Researcher: The target is a DUF736 domain-containing protein from an unclassified Bosea, possibly just one domain of it: MAVIGEFKSNGNGIVGNVRTLSVRFQARLHPIERVSRDAPDFRVTGNGAEVGAGWNAVSGDGEPYISLKLDDPSFNAPITAALWPGETEGDYTLIWNRPKREA

The starting binder is a nanobody: EVQLVESGGGLVQAGGSLRLSCAASGFTVSKNFMYWYRQAPGKEREWVAAIFGRNSKFYADSVKGRFTISRDNSKNTVYLQMNSLKPEDTAVYYCNVHRTYPPGEIEDYWGQGTQVTVSS

Predicted complex (target, then binder):
């Protein structure tokens, strides 16, 4: 488990920085209209370029979060992470976990 | 059983205000992503506003500065305060909850809608 970013909502979206050992960029989640039940709830840009999407999700414990999938040719691998509401209004923490190796 | 019941719609003159309510049962609004959508006759349904988290609020460009989403967790109710109404705001307004549960099950519930009509 790793904290890889801190984000804040501002009425136009959710903005923050993504930081790992090899990846560092400013990111913005833009709310979008869903076009189907499976469609994302957010489009994600990084330094102005489209880098991924976000989905509203609920954990096994019933807690709401935003599931992010981020990818770019400059990344060593795609980033899948969870954006959790923080302690303070409008704050979010981006948390990455090593994917499980299962079929 | 999940239910969403909108109320507060009506006829109002341009420049006026209305407050819509969405009473929820069967789930907790503060633990969910709550949305307002609207649909004008002959148009596709469009997103208006969302609230989730500890009070994160988002608005479509067409309503920013005029509409305010809020909620009262003790009443399990979401509100849409609509100010400076224009004829183009005329629509049926819907309350919505939508979320994904692992392993990918989706819940999508809509209210019956409440009509808002803005006259010149």
């Amino acid at each position: 488990m790793a904290v890889i970013g801190e984000f804040k909502s501002n009425g136009n979206g959710i903005v923050g920085n993504v930081r790992t050992l090899s990846v560092r960029f400013q990111a913005r989640l833009h709310p979008i209209e869903r076009v189907s039940r499976d469609a994302p709830d957010f489009r994600v840009t990084g330094n102005g370029a489209e880098v991924g999407a976000g989905w509203n999700a609920v954990s096994g414990d019933g807690e709401p979060y935003i599931s992010l999938k981020l990818d770019d040719p400059s990344f060593n691998a795609p980033i899948t992470a969870a954006l959790w509401p923080g302690e303070t209004e409008g704050d979010y923490t981006l948390i990455w976990n090593r994917p499980k190796r299962e079929a | 059983e999940v239910q969403l019941v909108e109320s507060g719609g009506g006829l109002v003159q341009a420049g006026g205000s209305l407050r819509l309510s969405c009473a929820a049962s069967g789930f907790t609004v503060s633990k969910n992503f709550m949305y307002w959508y609207r649909q004008a006759p002959g148009k596709e349904r469009e997103w208006v506003a969302a609230i989730f988290g500890r009070n994160s609020k988002f608005y479509a460009d067409s309503v920013k500065g005029r509409f305010t989403i809020s909620r009262d967790n003790s009443k399990n109710t979401v509100y849409l305060q609509m100010n400076s109404l224009k004829p183009e705001d005329t629509a049926v307004y819907y309350c919505n909850v939508h979320r994904t549960y692992p392993p990918g099950e989706i819940e999508d519930y809509w209210g019956q809608g409440t009509q808002v009509t803005v006259s010149s």

Numbering each chain sequentially, how does it sit?

Modeller: Structures and binding outcomes here are all computed, not measured. The binder's CDR1 lays Phe33 on the target's strands and pairs Lys31 with target Glu63. CDR2 covers a largely hydrophobic patch including target Ile14, Phe42 and Tyr92, while CDR3 reaches target Arg34, Arg37 and Val58. This design is the current lead until a variant beats it.

Researcher: Can Asn55Asp/Arg99Ser be regarded as beneficial for engaging the target?

Modeller: No, it is predicted to be detrimental. Asn55 in CDR2 hydrogen-bonds to target Glu89, and Arg99 in CDR3 rests on target Val58. The variant has no reliable pose. Aspartate may repel Glu89, and serine offers less packing surface.

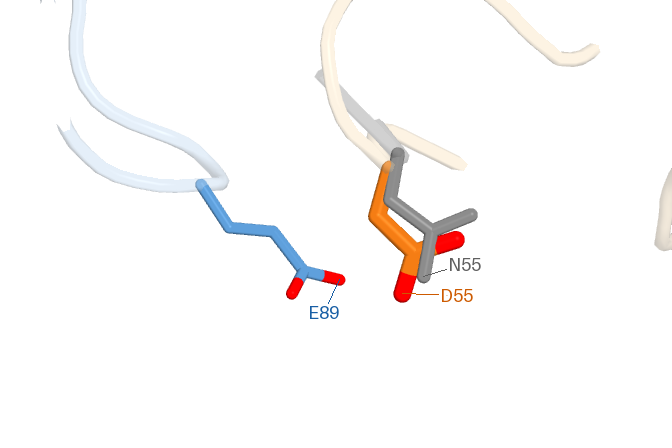
Asn55Asp laid onto the earlier pose near target Glu89, with the old side chain gray, the new orange and target residues blue. Only one of the repeated predictions is pictured each time, with dashes for its possible hydrogen bonds; a bond that most other predictions lack is treated as absent in the text.

Researcher: Does binding survive Tyr35Ile intact?

Modeller: No, predicted binding weakens. Tyr35 in CDR1 hydrogen-bonds to the target's Arg34, Asp41 and Asn56. Isoleucine has no hydroxyl to serve that polar cluster, which may be why no convincing complex emerges.

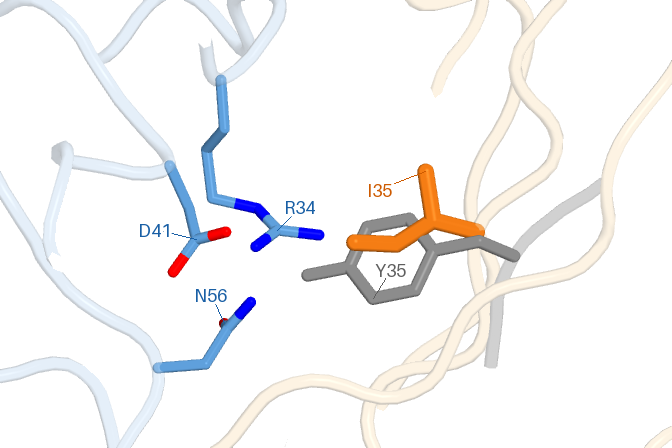
Tyr35Ile with target Arg34, Asp41 and Asn56.

Researcher: Is the Tyr59Ala/Pro102Ser variant a poorer binder than the current lead?

Modeller: Yes, it is predicted to be poorer, and its placement is uncertain. Tyr59 in CDR2 only grazes target Gly11, and Pro102 in CDR3 brushes target Val58 and Tyr65. Such faint contacts don't explain the loss.

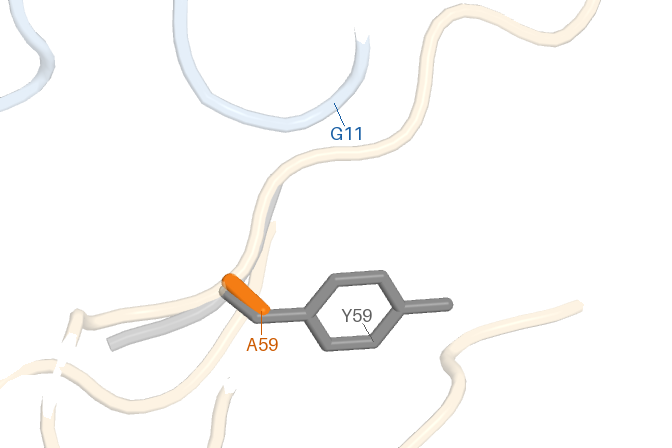
Tyr59Ala with target Gly11.

Researcher: Does Arg54Lys/Ser56Met help?

Modeller: No, it is expected to hurt. In CDR2, Arg54 hydrogen-bonds to the backbone of target Gly86 and Glu87, and Ser56 to target Ser9 and Tyr92. No dependable pose remains. Lysine keeps the charge but alters the bonding geometry, while methionine trades a hydroxyl for greasy bulk; either could matter.

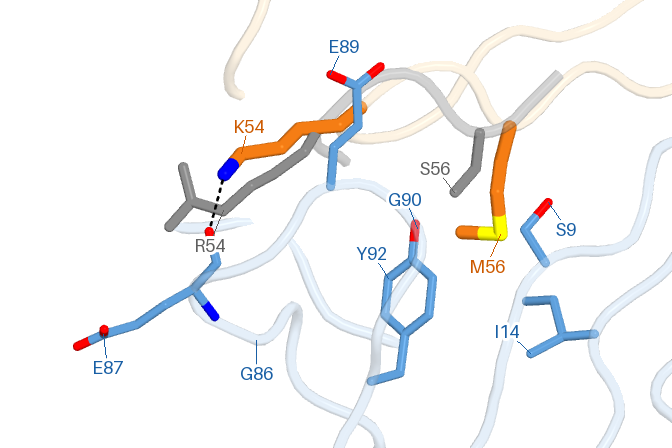
Arg54Lys/Ser56Met with target Ser9, Gly86, Glu87, Glu89 and Tyr92.

Researcher: Does binding hold up under Phe58Tyr/Asp108Ser?

Modeller: No, it weakens in the prediction, without a settled pose. Phe58 in CDR2 lies against target Ser9, Gly13, Ile14 and Pro31, where an added hydroxyl may not fit. Asp108 in CDR3 only skims target Arg34, though its charge could count.

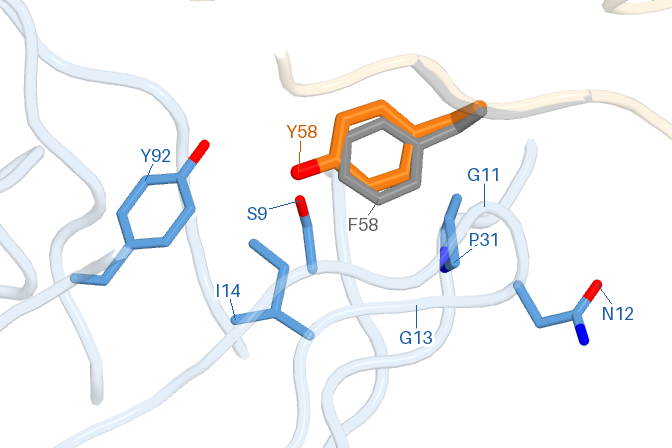
Phe58Tyr laid onto the earlier pose near target Ser9, Gly13, Ile14 and Pro31.

Researcher: Is Tyr35Leu a poorer binder?

Modeller: Yes, poorer as modelled, with no trustworthy pose. Like isoleucine, leucine cannot reproduce tyrosine's hydrogen bonds to target Arg34, Asp41 and Asn56, suggesting that hydrophobic bulk is not enough here.

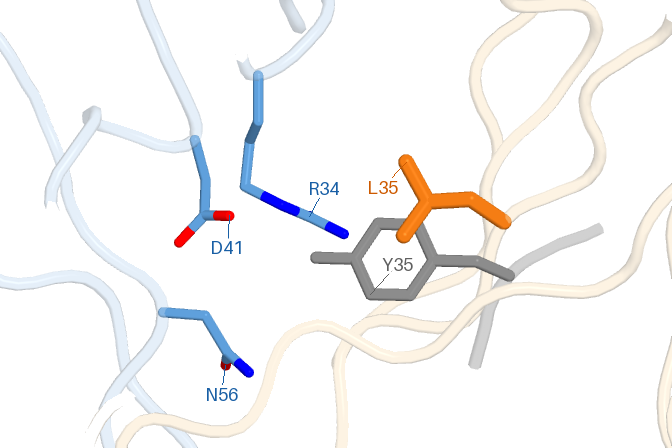
Tyr35Leu with target Arg34, Asp41 and Asn56.

Researcher: Can Phe52Lys/Thr100Ser be called beneficial?

Modeller: No, it is computed to be detrimental, and docking is uncertain. Phe52 in CDR2 nestles against target Phe42, Ile66 and Tyr92, where burying a charge is probably costly. Thr100 in CDR3 bonds backbone to backbone with target Val58, which serine could in principle retain.

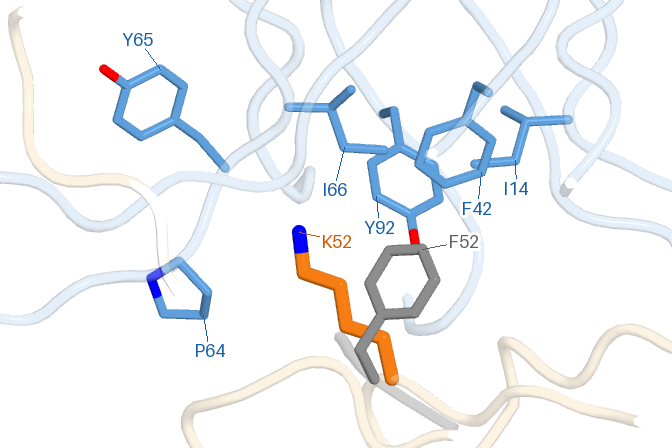
Phe52Lys with target Phe42, Ile66 and Tyr92.

Researcher: Does binding survive Ser56Asp/Tyr101Leu?

Modeller: Yes, and predicted binding improves greatly, making this the current lead. Binder Asp56 keeps serine's hydrogen bond to target Tyr92 and exchanges the one to Ser9 for the Gly90 backbone, despite the like charge of nearby Glu89. Leu101 in CDR3 rests on target Val58, as tyrosine does. Binder Phe52 also gains target Ile14. Neither edit can claim the credit alone.

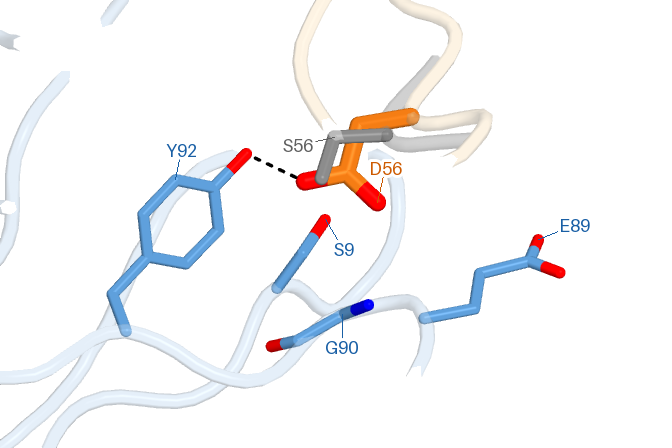
Ser56Asp with target Ser9, Glu89, Gly90 and Tyr92.

Researcher: Is Arg54Asn/Asp108His poorer than that lead?

Modeller: Yes, it is predicted to be poorer. Asn54 touches target Pro85 in place of arginine's contacts with Gly86 and Glu89, and His108 settles against target Arg37. Binder Asp56 loses its bond to target Gly90, so the new packing may not repay what is disturbed.

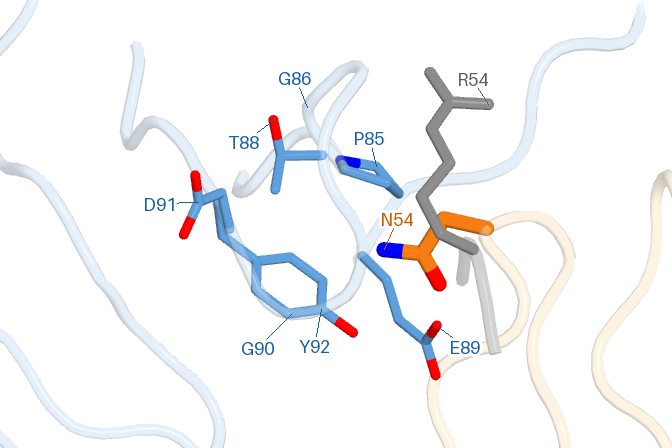
Arg54Asn with target Pro85, Gly86 and Glu89.

Researcher: Does His98Gln/Pro102Trp improve engagement?

Modeller: No, it is predicted to be strongly detrimental, leaving no credible pose. His98 in CDR3 lies against target Arg34 and hydrogen-bonds to Asp41 and the Arg37 backbone; Pro102 touches target Ser59. Glutamine may miss the ring's geometry, or tryptophan may crowd the loop.

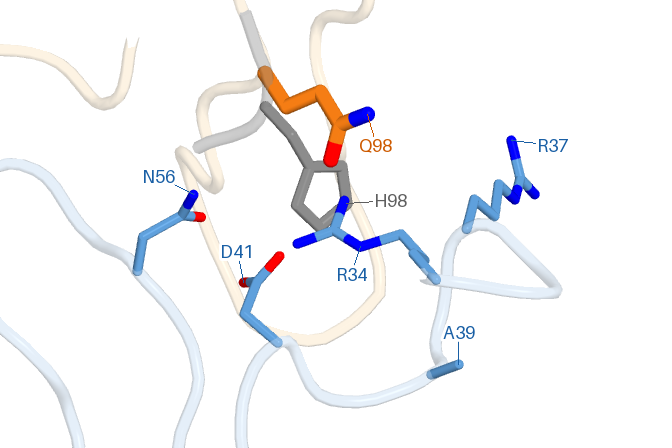
His98Gln with target Arg34, Arg37 and Asp41.

Researcher: Does binding come through Phe33Ser/Tyr35Phe intact?

Modeller: No, modelled binding weakens. Phe33 covers target Asn56, Pro64, Tyr65 and Ile66, whereas serine hardly reaches Asn56. Phe35 lacks tyrosine's hydrogen bond to that same asparagine. Lost packing and lost bonding could both contribute.

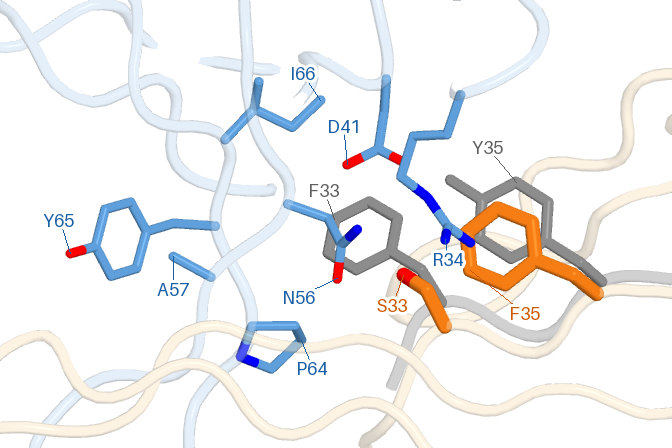
Phe33Ser/Tyr35Phe with target Arg34, Asn56, Pro64, Tyr65 and Ile66.

Researcher: Is Asp56Ser/His98Arg a poorer binder?

Modeller: Yes, far poorer by prediction. Ser56 keeps the bond to target Tyr92 but not to Gly90. Arg98 forms a salt bridge with target Asp41, yet brings positive charge beside Arg34. An attractive pair may be offset by its neighbours, though the return to serine could also be responsible.

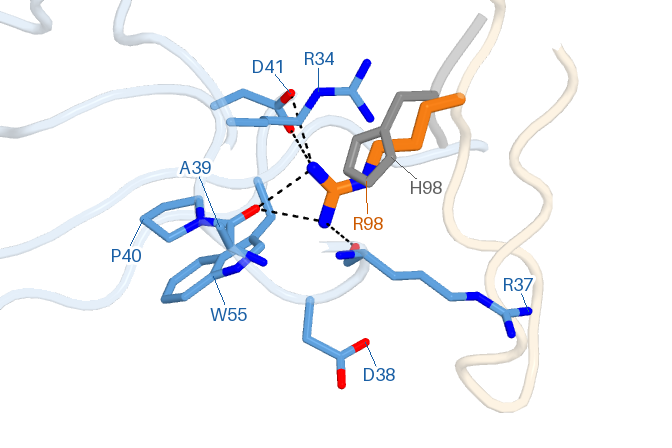
His98Arg with target Arg34, Arg37, Ala39 and Asp41.

Researcher: Can Arg54Ala be regarded as beneficial?

Modeller: Yes, it is predicted to be beneficial and becomes the current lead. Arginine's contacts with target Gly86 and Glu89 vanish, and alanine makes no lasting ones. Elsewhere, binder Phe33 gains target Phe42, while binder Phe52 shifts from Ile14 and Phe42 to Pro64. Perhaps a small side chain lets the loops seat better.

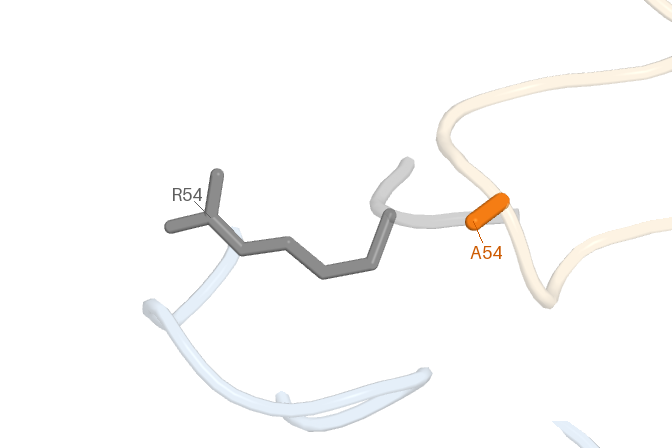
Arg54Ala with the old binder laid onto the new pose, where no target residue is close enough to draw.

Researcher: Does binding survive His98Asp/Leu101Tyr?

Modeller: No, it is expected to weaken sharply, and no reliable complex appears. Aspartate would face target Asp41, replacing histidine's hydrogen bond with likely repulsion. Restoring Tyr101 also undoes part of an earlier gain, beside target Val58, so the blame is unresolved.

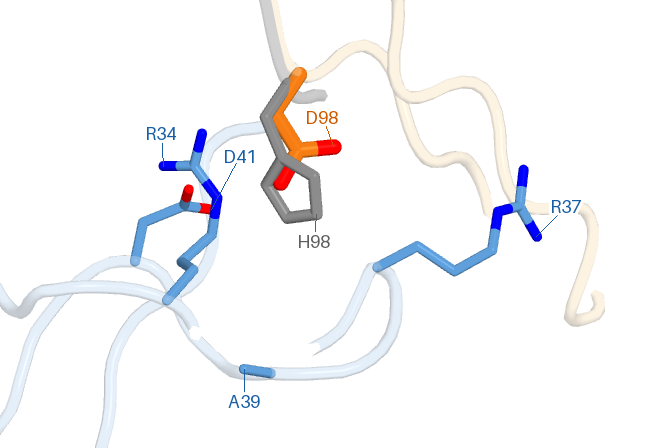
His98Asp laid onto the earlier pose near target Arg34, Arg37 and Asp41.

Researcher: Is Tyr35Thr/Tyr59Ile poorer than the current lead?

Modeller: Yes, much poorer as computed. Threonine has a hydroxyl but seems too short, losing tyrosine's contacts with target Arg34 and Asn56. Ile59 gains a backbone hydrogen bond to target Gly11, apparently too little compensation.

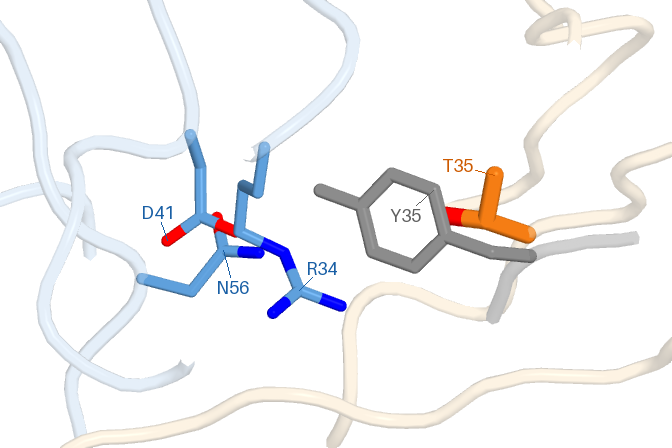
Tyr35Thr with target Arg34, Asp41 and Asn56.

Researcher: Is Phe52Tyr/Pro102Arg beneficial?

Modeller: No, the prediction is a large loss with no clear pose. Phe52 now sits among target Pro64, Pro85 and Tyr92, where a hydroxyl might lack a partner. Replacing Pro102, beside target Ser59, may also loosen CDR3.

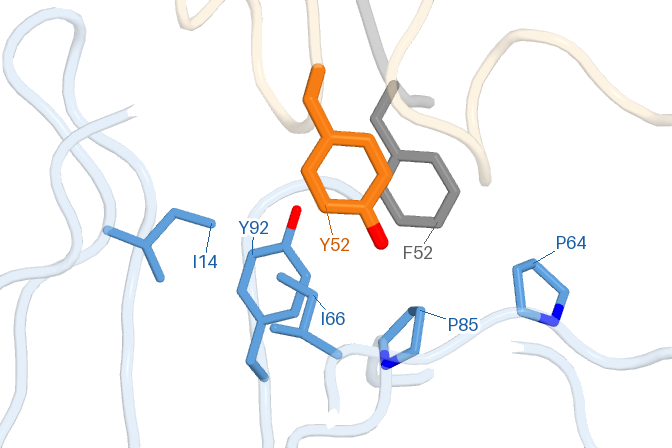
Phe52Tyr with target Pro64, Pro85 and Tyr92.

Researcher: Does binding stay intact with Gly53Ile/Glu105Tyr?

Modeller: Yes, and it is predicted to improve, so this becomes the current lead. Gly53 in CDR2 has no stable contact, whereas isoleucine packs against target Pro64, Tyr65, Pro85 and Tyr92. Position 105 in CDR3 makes no persistent contact either way. Filling that hydrophobic space is a plausible cause, but the edits aren't separated.

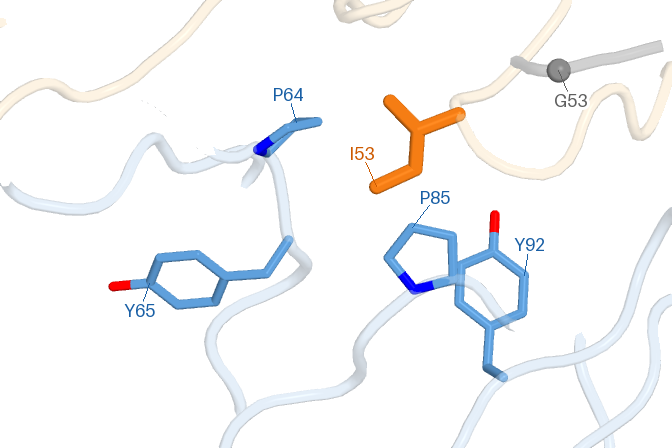
Gly53Ile with target Pro64, Tyr65, Pro85 and Tyr92.

Researcher: Is Phe33Pro/His98Pro a poorer binder?

Modeller: Yes, far poorer in the prediction, with no secure placement. The edits remove Phe33's ring from target Asn56, Tyr65 and Ile66, and His98's side-chain bonds around target Arg34 and Asp41. Proline also lacks a backbone hydrogen-bond donor and may distort both loops.

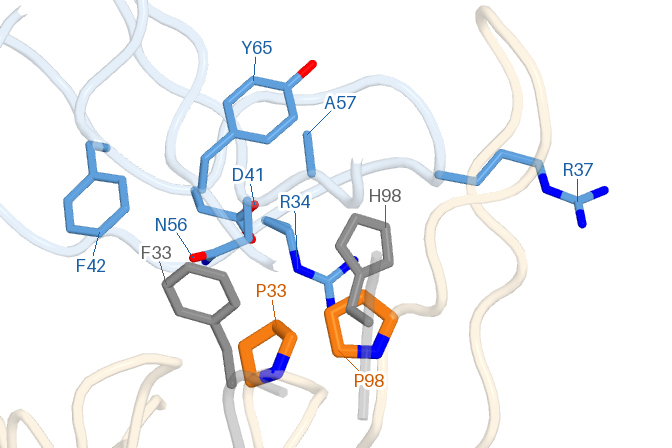
Phe33Pro/His98Pro with target Arg34, Asp41, Asn56 and Tyr65.

Researcher: Does Asp56Tyr benefit engagement?

Modeller: No, it is predicted to be very detrimental. In this lead, aspartate hydrogen-bonds to target Ser9 and Tyr92. Tyrosine instead lies along Ser9, Asn10, Gly13 and Ile14, bonding to backbone there but abandoning Tyr92. Binder Phe33 and Phe52 also lose contacts, suggesting its bulk shifts the interface.

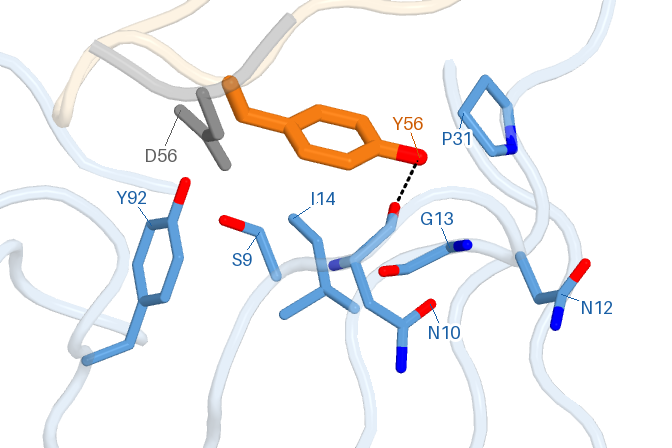
Asp56Tyr with target Ser9, Asn10, Gly13, Ile14 and Tyr92.

Researcher: Which design is best overall?

Modeller: The one carrying Gly53Ile/Arg54Ala/Ser56Asp/Tyr101Leu/Glu105Tyr, with a confidently modelled interface and far better predicted binding than the start: EVQLVESGGGLVQAGGSLRLSCAASGFTVSKNFMYWYRQAPGKEREWVAAIFIANDKFYADSVKGRFTISRDNSKNTVYLQMNSLKPEDTAVYYCNVHRTLPPGYIEDYWGQGTQVTVSS

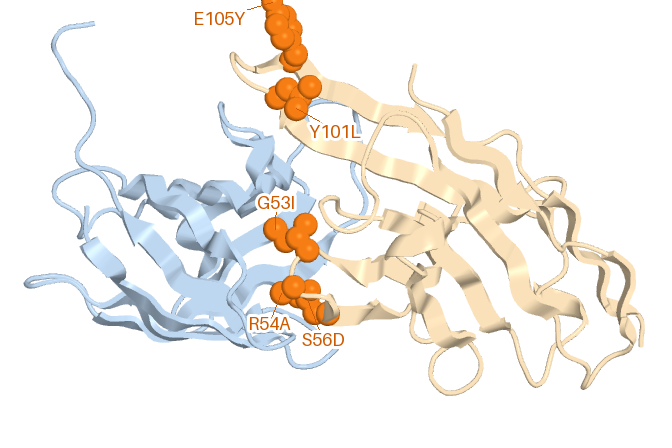
The whole final complex, with the target pale blue, the binder pale orange and side chains that differ from the start as orange spheres.

Researcher: What does this target want from a binder?

Modeller: The predictions favor hydrophobic packing flanked by well-placed polar groups. Binder Phe33, Phe52, Ile53 and Phe58 cover the target's strands, including Pro31, Phe42, Tyr65 and Tyr92. Tyr35 needs, it seems, both reach and a hydroxyl for target Asn56, while His98 suits the mixed charges of target Arg34 and Asp41. Position 54 does best with small alanine, and 56 with a short polar side chain, aspartate in the best design, facing target Ser9 and Tyr92. Leu101 and the Thr100 backbone hold target Val58.

The predictions disfavor aliphatic replacements for Tyr35 and a bulky ring at 56. Less certainly, since those edits come in pairs, they argue against polar groups at 52 and 58, and against replacing Phe33, His98 or Pro102.